# Substitutions in a minibinder against guanylate kinase

The target is guanylate kinase from Mesangiospermae.

Target sequence: MTRRFSCALARAPSLVRGRPFPPRAAPATPPASRPPPGRLMSSSSAGWQHASRPPPPPPSHPGAEKDQLFRGLEAALGTTFSSEPLAPPPQPMILVISGPSGVGKDAVIKRLQEEREEMHFVVTATSRAKRPGEVDGKDYYFITKEEFLTMIERDELLEYALVYGEYKGIPKQQIRDYMAKGCDIVLRVDIQGAATLREILGESAIFIFLVAESEEALVKRLIHRKTETSDMLLVRIATAREEVRRMQNFDYVVVNAEGKLEEAVKQVESIIDAEKAKIHKRHVNI

Starting binder sequence: MTVMERVRELLRELVKHKKDEMYANGLISGQEDDDMGQLIFLYLAARAQAIIESGDLDEYYALRDLLYRVFEKKPEVVQELADVILENMQ

A model of the two together, with the target as the first chain:
């Protein structure tokens, strides 16, 4: 069964931004020659007009008076006022999220999933065996090495890597299917995957780097886990320093400070909203 | 096979063995742990390459000693890796 949440169904382009807007005609003041409407506007200009006018007409519904004025303005301008949105429609975008191990990428992503229905969080394919507690189609798509190699041969992967003798990669078709439904795409990757995706996608995707508030804070989080030898922790700190050095290749940085997950999520949402508000959209071709 | 292809081959064996050990000891966590192992591999490969290119003997001994301590259950693979690096240092 496909695990595509029906982003198109939940957020069908009923948004005011879903359609091109028509060009606007320049407004013109209607002449006093409007034939039938002896009725007055209910606005502040309803005192209206104009020497020798009749007394205010009997009140019709205020909505009926405004409807008559609206149609009169259309007639005077020789055009109809469209209900189509004036703002250009938003377009689907690709968001790449990376950052050092232990920074809380999964927590931010989970909260984004809960907050926004128009996003598809890409499920990576892997050739490693499923572990107890993992769910096929949610944690990974668990496929055989033979199936993975076939996907490589057919150019069906946006990005892939060989990890300890097992393959991991991002299926192109998953991205195409969800973008066609109007969903934004979220890719969670390590720093090497982000570098590869920058080469492939260039400026057509938005790259966000999640970081702890400081190196001290990151190191304290790693020590708190109490799961590793001091030698392994030194290696992890060195890899985290390399990851932080790569921040310069990203478009945005978001700090996920301890106890401030909600603020980090709101910053990511603000970046998404700002990018969707751009007049000159990024072109995505996958 | 190039020198760096051999270095990467030996490092993949070491990191895979260490990852399997961590999994057996209950240290596995989802996709973040998978990504961590790949990053450790890439970090160590880059250090080895830099040592080969620079010929920096102090860095060689620092890396070798670290490899023995981290991959303590595979000292023969560590020794082979250390030998490949040393023999090809510029």
């Amino acid at each position: 069964m496909t695990r595509r949440f029906s982003c198109a169904l939940a957020r069908a382009p009923s948004l005011v931004r879903g359609r091109p807007f028509p060009p606007r005609a320049a407004p013109a003041t209607p002449p006093a020659s409007r034939p039938p409407p002896g009725r007055l506007m209910s606005s502040s200009s309803a005192g209206w007009q104009h020497a020798s006018r009749p007394p205010p007409p009997p009140p019709s519904h205020p909505g009926a008076e405004k409807d008559q004025l609206f149609r009169g303005l259309e007639a005077a301008l020789g055009t109809t006022f469209s209900s189509e949105p004036l703002a250009p429609p938003p377009q689907p975008m690709i968001l790449v999220i990376s950052g050092p191990s232990g920074v809380g990428k999964d927590a931010v992503i989970k909260r984004l999933q809960e907050e926004r229905e128009e996003m598809h969080f890409v499920v990576t394919a892997t050739s490693r065996a499923k572990r107890p507690g993992e769910v096929d189609g949610k944690d990974y798509y668990f496929i055989t090495k033979e199936e993975f190699l076939t996907m490589i041969e057919r150019d069906e992967l946006l990005e892939y890597a060989l990890v300890y003798g097992e393959y991991k990669g991002i299926p192109k078709q998953q991205i195409r299917d969800y973008m066609a439904k109007g969903c934004d795409i979220v890719l969670r990757v390590d720093i090497q995957g982000a570098a590869t995706l920058r080469e492939i996608l260039g400026e057509s995707a938005i790259f966000i780097f999640l970081v702890a508030e400081s190196e001290e804070a990151l190191v304290k989080r790693l020590i708190h886990r109490k799961t590793e030898t001091s030698d392994m922790l030194l290696v992890r700190i060195a890899t985290a320093r390399e990851e932080v050095r790569r921040m310069q290749n990203f478009d945005y940085v978001v700090v996920n400070a301890e106890g401030k997950l909600e603020e980090a999520v709101k910053q990511v949402e603000s970046i998404i909203d700002a990018e969707k508000a751009k007049i000159h959209k990024r072109h995505v071709n996958i | 096979m190039t020198v760096m292809e051999r270095v990467r081959e030996l490092l993949r064996e070491l990191v895979k063995h260490k990852k399997d050990e961590m999994y057996a000891n209950g240290l596995i966590s989802g996709q973040e742990d998978d990504d961590m192992g790949q990053l450790i591999f890439l970090y160590l490969a880059a250090r080895a390459q830099a040592i080969i290119e620079s010929g920096d003997l102090d860095e060689y001994y620092a890396l070798r000693d670290l490899l023995y301590r981290v991959f303590e259950k595979k000292p023969e693979v560590v020794q082979e890796l250390a030998d490949v690096i040393l023999e090809n240092m510029q």

Every structure and every effect on binding described here is a computer prediction, not a measurement.

## Round 1: Arg12→Gly

Does Arg12→Gly enhance predicted affinity over the starting binder?

Result: Yes, it is predicted to. In the binder's first helix, arginine only grazes target Leu162, and glycine only grazes target Tyr164. The benefit may be indirect: among other shifts, binder Lys19 and Tyr23 gain hydrogen bonds to target Tyr164 and the Pro132 backbone, respectively. This variant becomes the parent sequence, on which the next substitution is made.

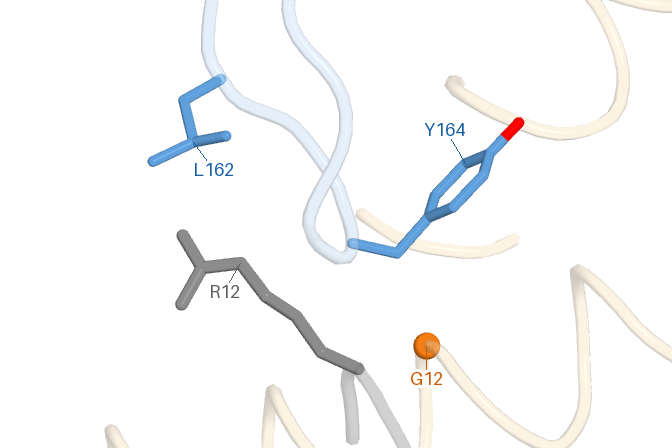
Arg12→Gly near target Leu162 and Tyr164, with the old residue gray, the new one orange and target residues blue. Dashes in these pictures mark polar contacts in a single prediction; the description keeps to bonds found in a majority of the models.

## Round 2: Val70→Gly

What is the predicted binding consequence of Val70→Gly?

Result: Decline. Valine, in the third helix, rests against target Asp231 and Met232, whereas glycine keeps only a faint contact with Met232. Removing the side chain probably leaves this patch poorly filled. The parent sequence keeps valine.

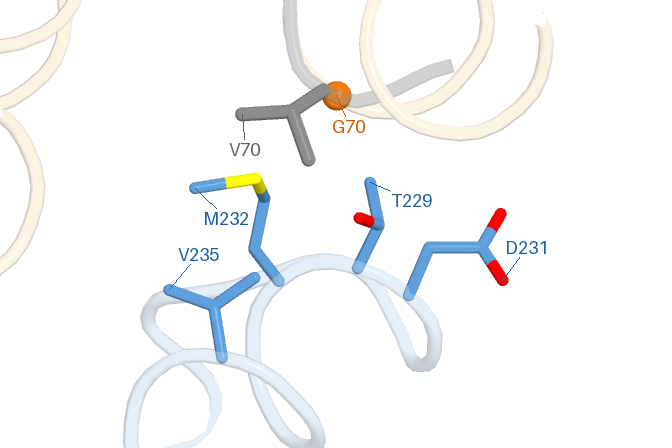
Val70→Gly beside target Asp231, Met232 and Val235.

## Round 3: Gln38→Thr

If the parent sequence acquires Gln38→Thr, which way does modelled binding move?

Result: Upward, most likely. Both residues contact target Val163 from the second helix, but threonine gives up glutamine's hydrogen bonds to target Lys168 and Asp190. The contacts alone do not explain the gain. Thr38 is carried forward.

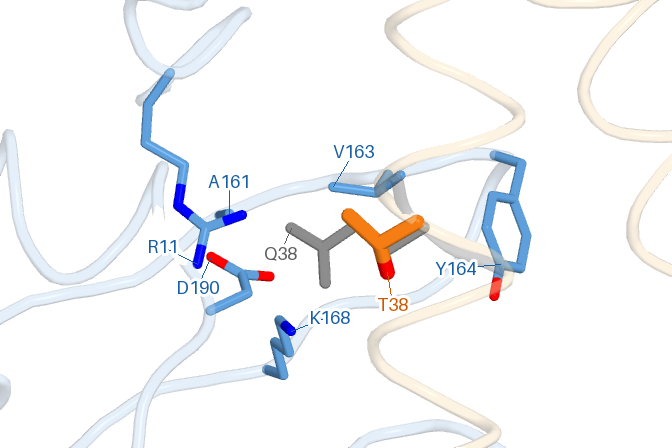
Gln38→Thr with target Val163, Lys168 and Asp190.

## Round 4: Val70→Arg

Is it true that Val70→Arg would impair recognition of the target?

Result: True, recognition is predicted to suffer. Arginine forms a salt bridge with target Glu228 and still meets Met232, but loses Asp231. Binder Lys18 and Leu66 also lose their respective contacts with target Met232 and Val235. The new charge pair apparently cannot repay the lost packing, and valine stays.

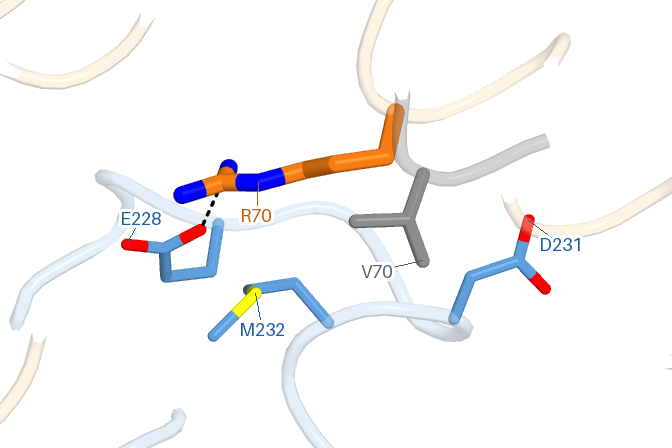
Val70→Arg with target Glu228, Asp231 and Met232.

## Round 5: Met36→Lys

Does Met36→Lys give higher predicted affinity than the parent sequence?

Result: No, computed affinity diminishes. Either side chain lies against target Ser101 and Arg236 from the second helix, but lysine brings a positive charge close to target Arg225 and Arg236. Repulsion is the likely cost, and the neutral methionine remains.

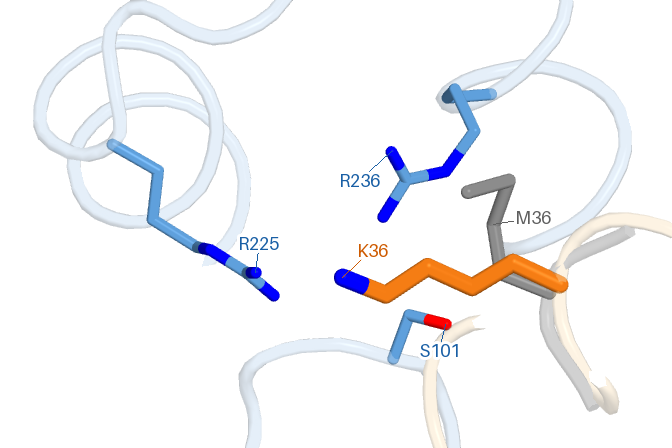
Met36→Lys among target Ser101, Arg225 and Arg236.

## Round 6: Asp35→Ser

Which verdict describes the expected effect of Asp35→Ser on binding?

Result: Decline. This second-helix aspartate makes salt bridges with target Lys168 and Arg188. Serine forfeits them and merely brushes target Asp190. A negative charge seems worthwhile here even with that acidic neighbour, and the substitution is dropped.

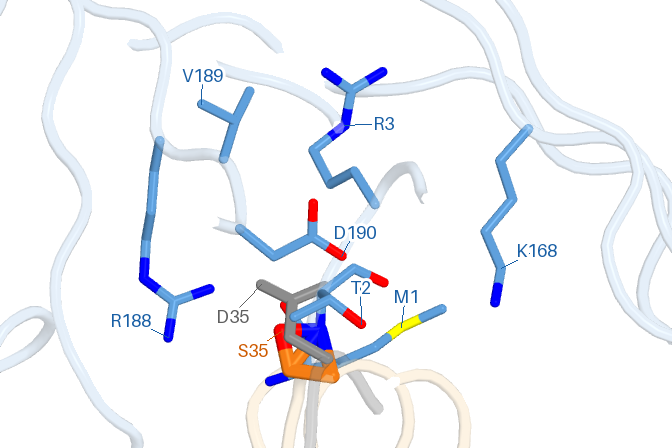
Asp35→Ser with target Lys168, Arg188 and Asp190.

## Round 7: Leu39→Gly

Suppose the parent sequence takes on Leu39→Gly: where does binding go?

Result: Up, according to the prediction. Leucine in the second helix presses against target Thr239 and Glu243, which glycine hardly reaches, while binder Asp35 gains a salt bridge to target Lys105. Removing a bulky nonpolar group from polar surroundings may let the helix settle better, despite glycine's usual cost to helix stability. Gly39 joins the parent sequence.

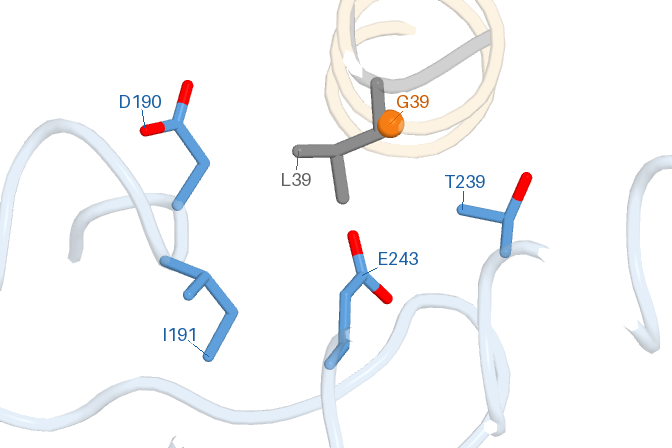
Leu39→Gly opposite target Thr239 and Glu243.

## Round 8: Gln31→Phe and Val70→Lys

True or false: Gln31→Phe together with Val70→Lys would impair recognition?

Result: True, and the predicted loss is large. In the second helix, phenylalanine preserves contact with target Tyr140 and Arg188 but cannot make glutamine's hydrogen bond to the Asp139 backbone. Binder Lys70 loses target Asp231 and scarcely meets Met232. Either substitution or both could be responsible, and neither is kept.

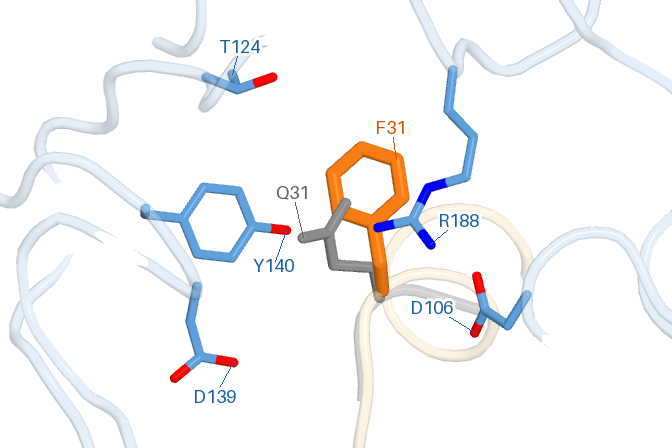
Gln31→Phe with target Asp139, Tyr140 and Arg188.

## Round 9: Val70→His

Is affinity expected to rise with Val70→His?

Result: No, it is predicted to fall sharply. Histidine retains target Met232 but loses Asp231, and binder Ile40 no longer meets Met232. The polar ring probably fits this patch less well than compact valine, though the contacts do not account for so large a drop. The parent sequence is unchanged.

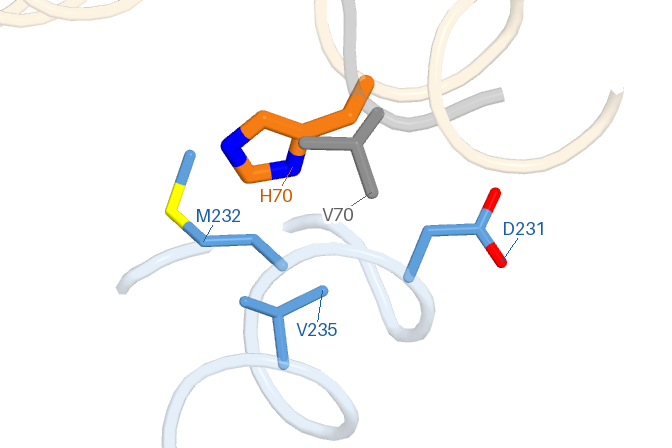
Val70→His near target Asp231, Met232 and Val235.

## Round 10: Leu66→Met

What effect does Leu66→Met have on modelled binding?

Result: None. The variant fares about the same as the parent sequence. Both side chains reach target Val235 from the third helix, suggesting that either nonpolar group can supply this contact. Leucine is retained.

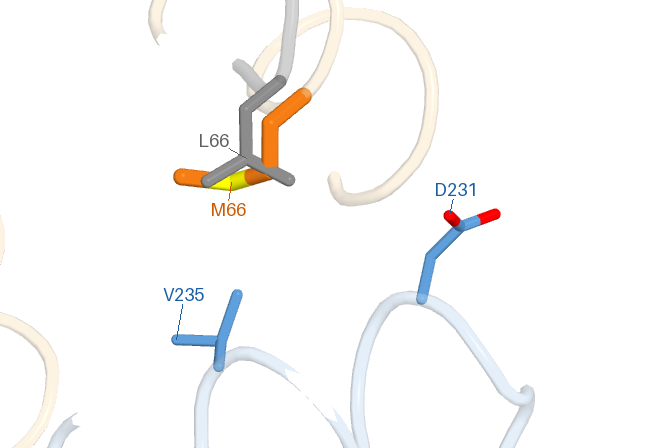
Leu66→Met beside target Asp231 and Val235.

## Round 11: Leu42→Tyr

Were the parent sequence to acquire Leu42→Tyr, which direction would predicted binding take?

Result: Most likely upward. Leucine, in the second helix, contacts target Gln192, while tyrosine spans both Gln192 and Val163. The broader aromatic surface plausibly outweighs a contact lost between binder Gln31 and target Arg188. Tyr42 is carried forward.

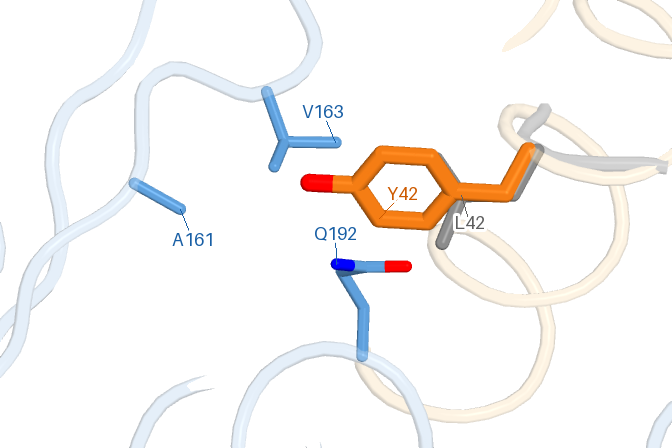
Leu42→Tyr with target Ala161, Val163 and Gln192.

## Round 12: Tyr42→Trp and Arg69→His

Would it be true to say that Tyr42→Trp with Arg69→His impairs recognition?

Result: Yes, modelled recognition weakens. Tryptophan holds on to target Gln192 but loses Val163. In the third helix, histidine still lies against target Asp231, but without arginine's salt bridge. Both losses could matter, and their effects cannot be separated here. The pair is set aside.

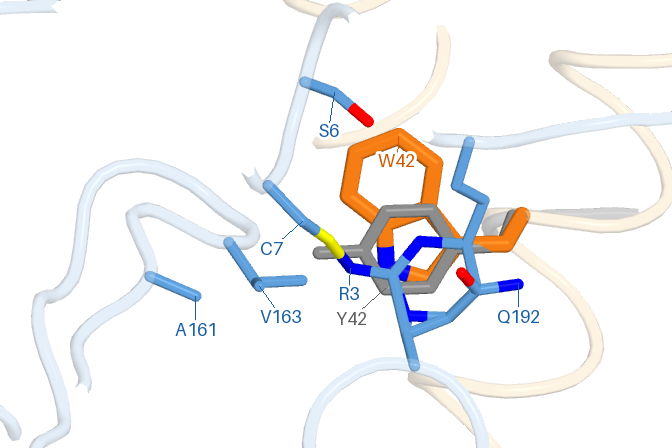
Tyr42→Trp near target Val163 and Gln192.

## Round 13: Asp35→Glu and Gly37→Met

Do Asp35→Glu and Gly37→Met together enhance affinity over the parent sequence?

Result: Yes, computed affinity rises. Glutamate keeps the salt bridges to target Lys105 and Arg188 and adds contact with Asp190. Methionine, also in the second helix, only skims target Tyr164, and glycine's backbone hydrogen bond to that residue disappears.

Elsewhere, new salt bridges link binder Lys16 and Lys19 to target Glu166, and binder Asp33 to target Arg225. This wider charge pairing may explain the gain, but neither substitution can be credited alone. Both enter the parent sequence.

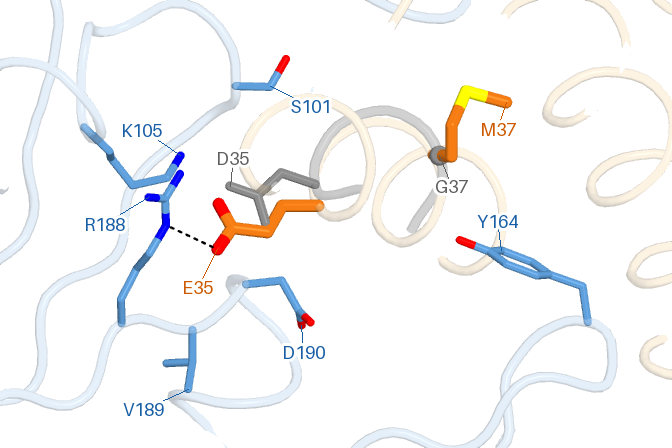
Asp35→Glu and Gly37→Met with target Lys105, Tyr164, Arg188 and Asp190.

## Round 14: Tyr42→Phe

What, is the predicted consequence of Tyr42→Phe for binding?

Result: None. Phenylalanine performs comparably and preserves the contacts with target Val163 and Gln192, which suggests that the ring matters more than the hydroxyl. The parent sequence keeps tyrosine.

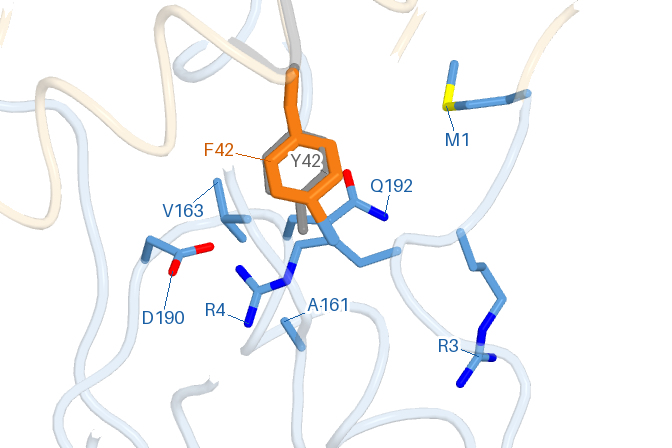
Tyr42→Phe beside target Val163 and Gln192.

## Which design ranks highest?

The best design comes from round 13 and combines Arg12→Gly, Asp35→Glu, Gly37→Met, Gln38→Thr, Leu39→Gly and Leu42→Tyr. It is predicted to bind far better than the starting binder, and its interface is modelled with confidence.

Final binder sequence: MTVMERVRELLGELVKHKKDEMYANGLISGQEDDEMMTGIFYYLAARAQAIIESGDLDEYYALRDLLYRVFEKKPEVVQELADVILENMQ

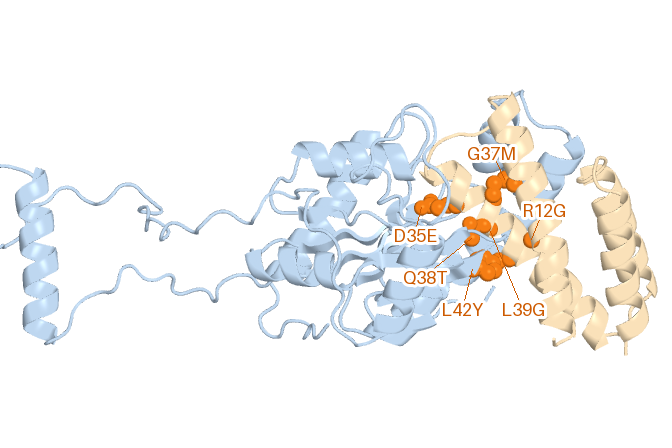
The whole final complex, with the target pale blue, the binder pale orange and side chains that differ from the start as orange spheres.

## What does this target want from a binder?

The predictions favor an acidic stretch on the binder's second helix facing the target's basic residues: Glu35 pairs with target Lys105 and Arg188, Asp34 with target Arg128 and Arg131, and Asp33 with target Arg225. They disfavor trading the acid at binder position 35 for serine, or neutral Met36 for a positive lysine.

Around target Val163, they favor threonine at binder position 38 and tyrosine or phenylalanine at 42. Binder Val15, Lys16 and Lys19 cover the neighbouring target Tyr164. Glycine outperforms the larger starting residues at binder positions 12 and 39, possibly through indirect effects.

On the third helix, the predictions favor leucine or methionine at position 66 and compact valine at 70, where glycine, arginine and especially histidine are best avoided. Keeping binder Gln31 for its hydrogen bond and Arg69 for its salt bridge also looks prudent, although the evidence for each comes only from paired substitutions.